Shaping a minibinder for a DUF1905 domain-containing protein

The binder covers a patch of strands and flanking loops on its target, a DUF1905 domain-containing protein, where hydrophobic side chains lie among lysines and arginines.

The target sequence is: MKTYQFDAPIQAATIGKGGAYVACPFDIRDLFGKGRVKVHATFDEVPYNGSIVNMGVKNLDGSICYILGIRKDIRAKLHKSIGDVVAVTVTAID

The 66-residue starting binder is: RNYKMKVREISKEILELTVEAEGKKEVFEIDKDDVIGAEYPLAVKFSDKTANAVFDEFIAWVRKNQ

The predicted pose of the binder on its target:
Amino acid sequence: MKTYQFDAPIQAATIGKGGAYVACPFDIRDLFGKGRVKVHATFDEVPYNGSIVNMGVKNLDGSICYILGIRKDIRAKLHKSIGDVVAVTVTAID
Amino acid sequence: RNYKMKVREISKEILELTVEAEGKKEVFEIDKDDVIGAEYPLAVKFSDKTANAVFDEFIAWVRKNQ
């Protein structure tokens, strides 16, 4: 359906072991009507199916920062690590 | 609650998540570096209501046990 595109730095997750995510620069409740959304995503054109979720990260204004995990094997494929910027696309899946 | 959930560590890198719900039993291998990503396979196998509840309990388990 509609694809959203943004650039984001890879950030270290505080949950799990060695995990990472990108922050979504939009409110998925506004865009999709729900606080968790399955997406077909790409990171620098590498595909990943995941979910945008609330894990307690906050935007600067204190609002919920929704995040999308970026798995270690994808970071390895891109030769990118924490702090590097990736081009992200997301398309909601029913 | 309409499900049963169990987590066990099967290696240094992998958690096994077992879920019984909606008349079926599913087993997931979740990489510890992608616990955030666990919501997706749950939402593929179960209704959103079940997947959301299980994911929340799984994350709570991980926070307690990490």

All structures and binding effects here come from computation, not measurement. Each design mutates the template, meaning the best binder so far.

Should K32->I, D34->N and D56->K bind worse than the starting template? No, binding is predicted to improve, so this becomes the template. In the binder's loop, I32 keeps a backbone hydrogen bond to target K17 and adds packing against G16, while N34 preserves the old contacts. Position 56 loses its salt bridge to target R36, but binder E39 gains one, perhaps compensating.

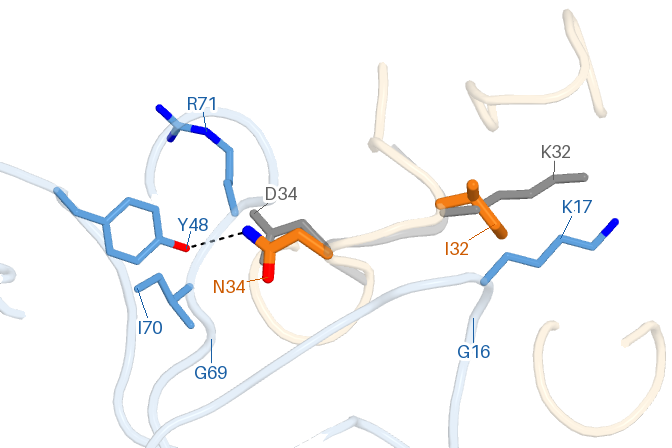
D34->N and K32->I near target G16, K17, Y48 and R71, with old side chains gray, new ones orange and target residues blue. Each close-up shows one of several predicted models, with close polar atoms joined by dashes; the description keeps to bonds found in a majority of the models.

Do D33->G, G37->N and E39->L make a tighter or looser binder? Far looser, by prediction, with no reliable bound arrangement. On the first helix, leucine cannot replace E39's hydrogen bond to target S51 or its salt bridge to R36, which may contribute.

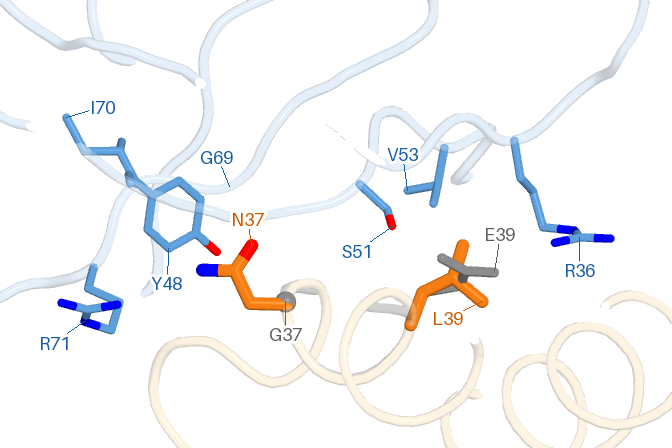
E39->L and G37->N overlaid on the template's pose, near target R36, Y48 and S51.

What would you expect from I32->T, D33->G and V62->S? Expect much weaker binding. The three positions lose their packing against target G16, K72 and I15, respectively, and binder Q66 loses its hydrogen bonds to the target backbone. Smaller or more polar residues probably cover these loops poorly.

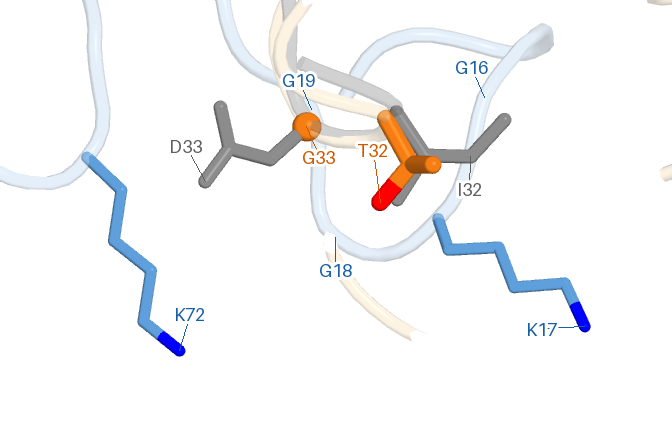
D33->G and I32->T near target G16, K17 and K72.

Can you make D33->G, E39->H and V44->Q without losing binding? Yes, modelled binding improves, and this becomes the template. H39 retains the packing and the hydrogen bond to target S51, as suits a polar ring. Q44 reaches target K38 with a hydrogen bond that valine's side chain cannot make, and binder D48 pairs with target K34. G33 makes little contact but is evidently tolerable here.

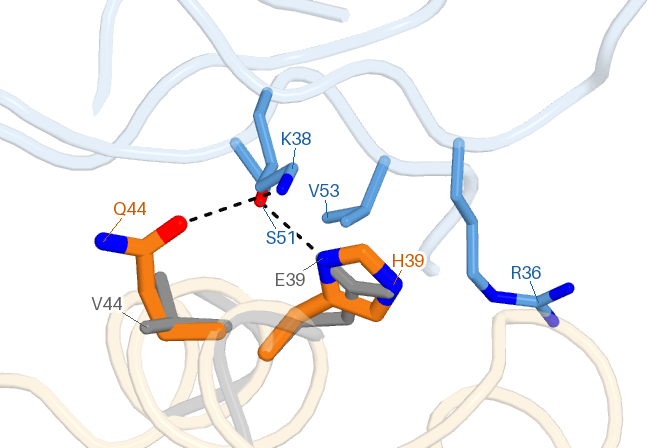
E39->H and V44->Q near target R36, K38, S51 and V53.

Are R1->N, K25->E and N34->L favourable or unfavourable? Strongly unfavourable in the model. The first two positions make no lasting target contact. L34 spreads from target R71 onto G69 and I70, while binder I32 and I36 lose target G16 and Y21, respectively, suggesting that its neighbours shift.

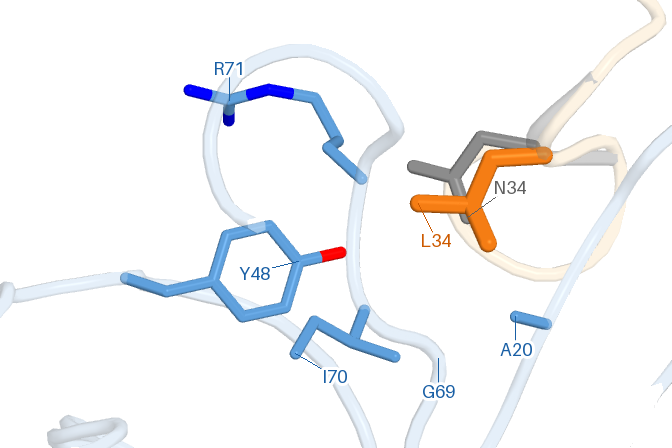
N34->L near target G69, I70 and R71.

Is a design with G33->T, H39->L and Y40->H worth pursuing? No, predicted binding is far worse, and its placement is uncertain. Leucine again removes the group that bonds to target S51, and histidine may cover target K38, N49 and G50 less well than tyrosine.

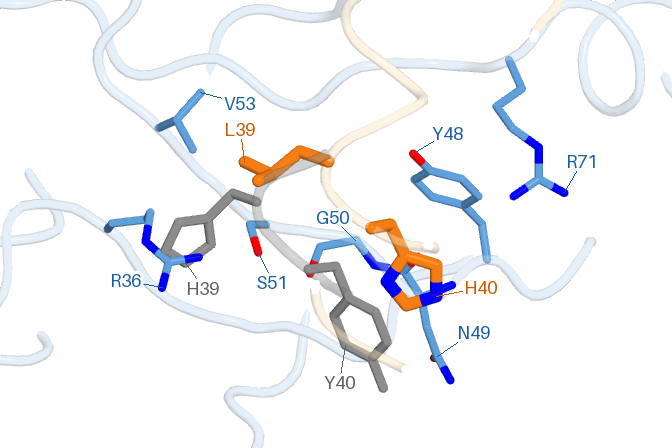
Y40->H and H39->L near target N49, G50 and S51.

Should V35->K, Y40->F and Q66->H bind worse than the template? Yes, far worse by prediction, with no dependable pose to inspect. Lysine puts a charge where valine meets the target's hydrophobic I15, and H66 may not reproduce glutamine's bonds to the backbone of target T14 and G16. The effect of removing Y40's hydroxyl cannot be separated out.

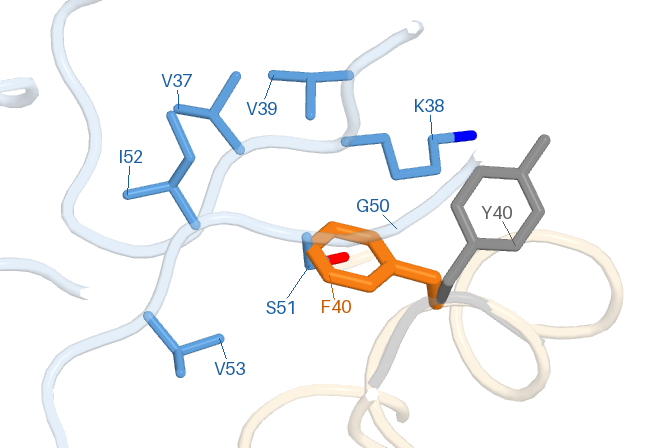
Y40->F overlaid on the template's pose, near target K38, G50 and S51.

Is binding tighter or looser with I32->Q, N34->W and A43->E? Much looser, as computed. W34 adds packing and a hydrogen bond to target Y48, but Q32 loses target G16. E43 touches target K38 without forming a salt bridge, and binder Q44 and D48 lose their bonds to target lysines. These losses may outweigh the new contacts.

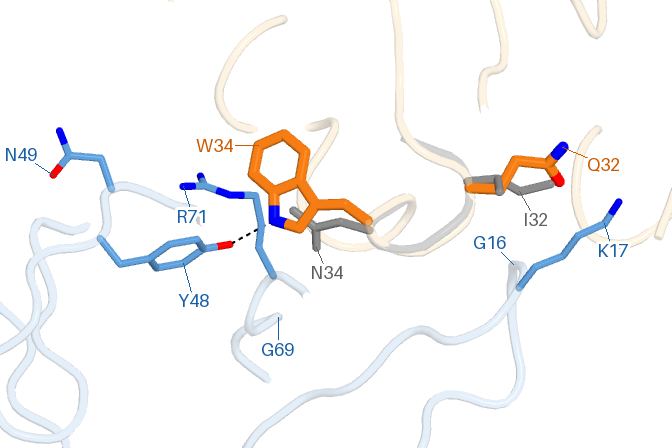
N34->W and I32->Q near target G16, K17, Y48 and R71.

What would N34->D, A43->G and V62->F do? Expect far weaker binding. D34 still rests against target R71, and F62 adds target G16 to its I15 contact. G43 trades packing against target K38 for a backbone hydrogen bond, while binder Q44 lets go of that lysine and I32 loses target G16. Glycine may also loosen the first helix.

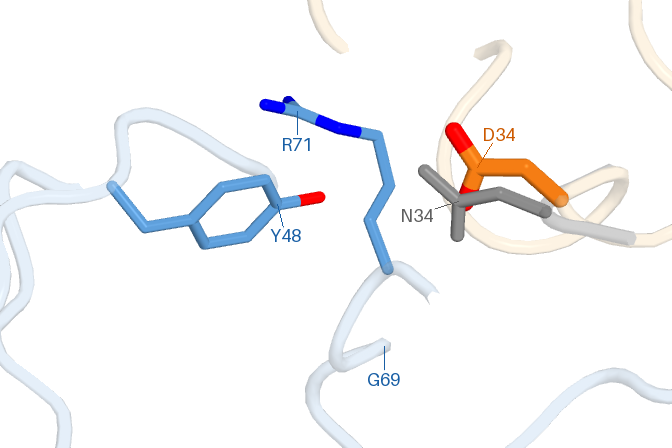
N34->D near target Y48, G69 and R71.

Can you introduce E26->R, N34->D, N52->D and K56->D without losing binding? Yes, binding is expected to improve, and this becomes the template. On the second helix, positions 52 and 56 go from simply touching target R36 to forming salt bridges with it. Two carboxylates around one arginine plausibly explain the gain, despite lost hydrogen bonds at binder Y40 and Q44, though no mutation is tested alone. R26 makes no lasting contact, and D34 stays against target R71.

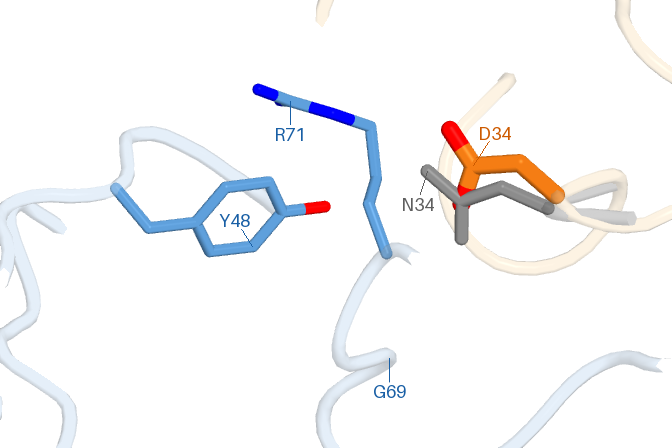
N34->D beside target Y48, G69 and R71.

Do G33->S, D48->L, D56->Q and I59->A help or hurt? They are predicted to hurt greatly, leaving no trustworthy pose. The second helix gives up charges that pair with target K34 and R36, and alanine is probably too short to span target I15 and M55 as isoleucine does.

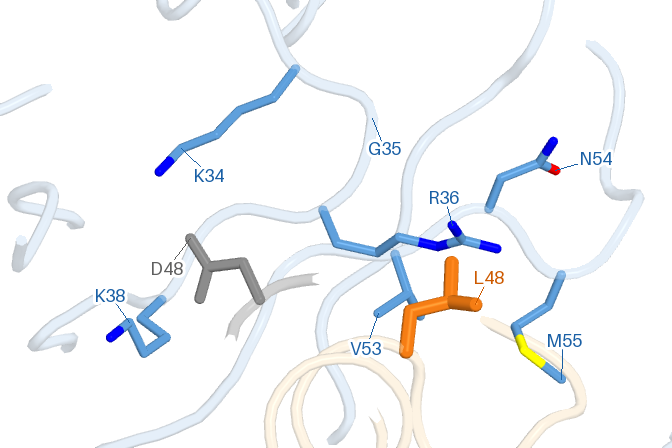
D48->L overlaid on the template's pose, near target K34 and R36.

Are I32->Q, V35->Y and D56->Q worth pursuing? No, computed binding is far worse. Y35 touches more of the target's loops than valine does, but binder I59 loses target I15, possibly through crowding. Q32 loses the backbone bond to target K17, and neutral Q56 forfeits the salt bridge to target R36.

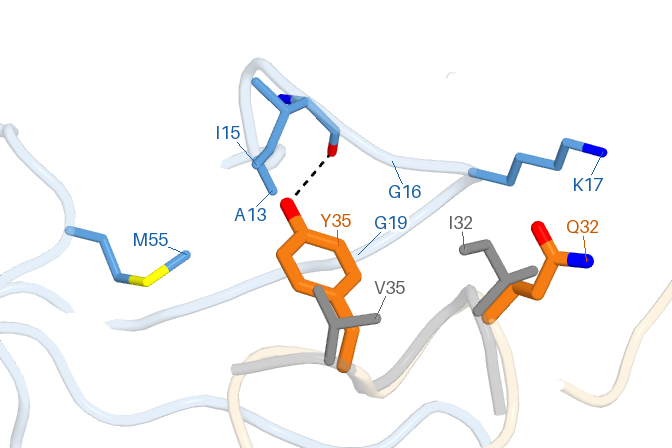
V35->Y and I32->Q near target I15, G16, K17 and M55.

Should V35->W, D52->E and F55->M bind worse than the template? Yes, much worse in the model. W35 adds contact with target M55, but replacing binder F55 removes the ring covering target V53 and M55. E52 keeps its charge yet loses the salt bridge to target R36, suggesting that side-chain length matters.

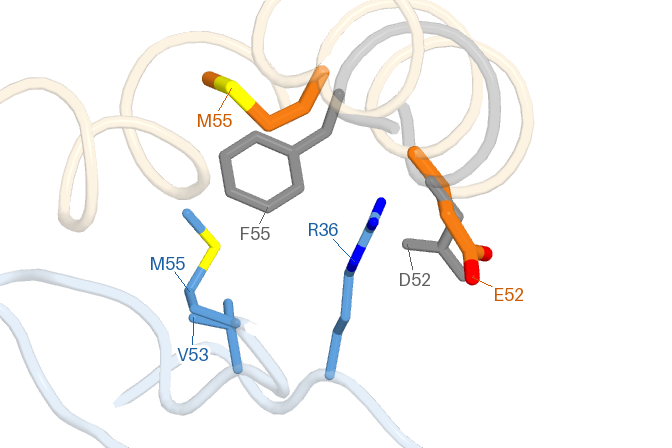
F55->M and D52->E near target R36, V53 and M55.

Do I32->V, D34->L and R63->K tighten or loosen binding? They are predicted to loosen it. L34 gains packing against target Y48 and G69, but the shorter V32 misses target G16, and K63 lacks arginine's hydrogen bond to the backbone of target M55. Even conservative swaps can shed contacts.

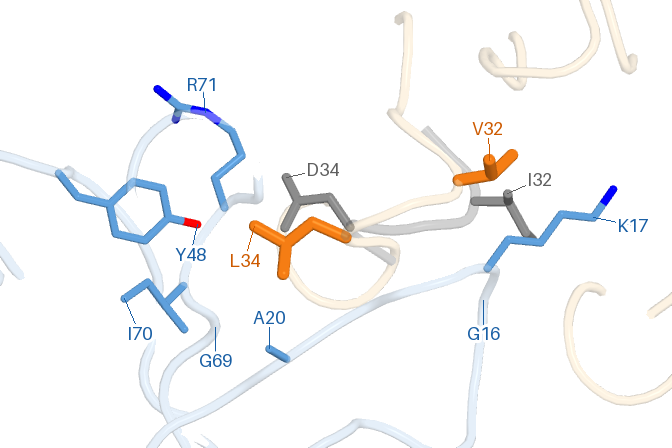
D34->L and I32->V near target G16, Y48, G69 and R71.

What would you expect from I32->Y, D34->E, Y40->N and A43->Q? Expect far weaker binding. No convincing pose emerges, so the cause is uncertain, but asparagine lacks the broad ring that Y40 lays across target K38, N49 and G50.

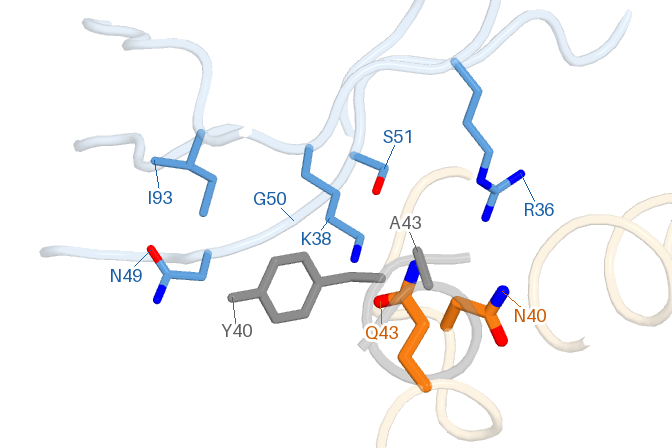
Y40->N and A43->Q near target K38, N49 and G50.

Can you make H39->L, D56->Y and I59->F and keep binding? No, predicted binding drops sharply, without a reliable placement. The mutations remove the groups bonding to target S51 and R36 and add bulk beside target I15. Every design with L39 fares this way, though each carries other mutations too.

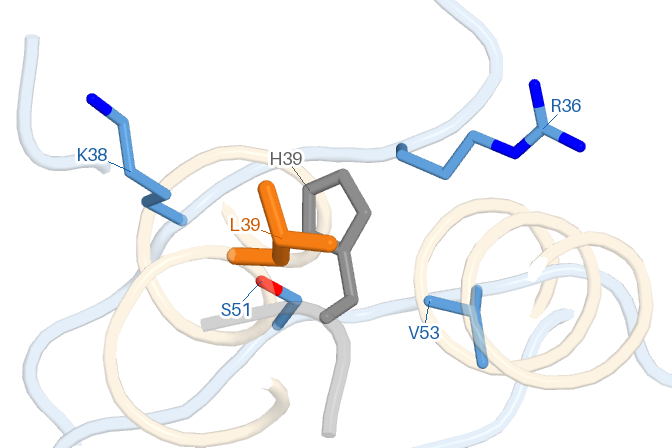
H39->L overlaid on the template's pose, near target R36, S51 and V53.

Are R8->K, E13->D and K45->Y favourable or unfavourable? Neither; they look about neutral in the model, so the template stays. None of the original residues holds a steady target contact. D13 gains a salt bridge to target K17, perhaps too exposed to water to add much.

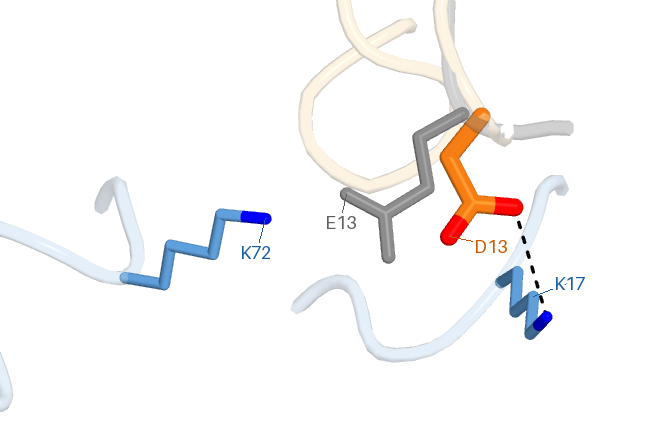
E13->D near target K17 and K72.

The best design overall carries E26->R, K32->I, D33->G, E39->H, V44->Q and N52->D, and is predicted to bind far better than the starting binder.

Its sequence is: RNYKMKVREISKEILELTVEAEGKKRVFEIDIGDVIGAHYPLAQKFSDKTADAVFDEFIAWVRKNQ

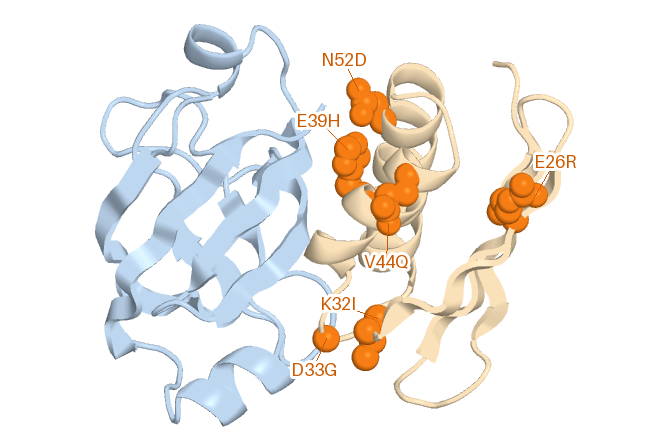
The final complex, with the target pale blue, the binder pale orange and side chains that differ from the start as orange spheres.

The predictions favour hydrophobic cover for the target's I15 loop, V53 and M55, supplied by binder I32, V35, F55, I59 and V62, with R63 and Q66 hydrogen bonding to the target backbone. Across the target's strands, they favour binder I36, a broad ring at 40, alanine at 43, and a residue such as histidine at 39 that both packs and bonds to target S51. They also favour aspartates at binder 48, facing target K34, and at 52 and 56, facing target R36.

The predictions argue against leucine at binder 39, large hydrophobic residues at 34, bulky or charged replacements at 35, and trimming the second helix's hydrophobic face. Because the mutations come in groups, each of these preferences remains an inference.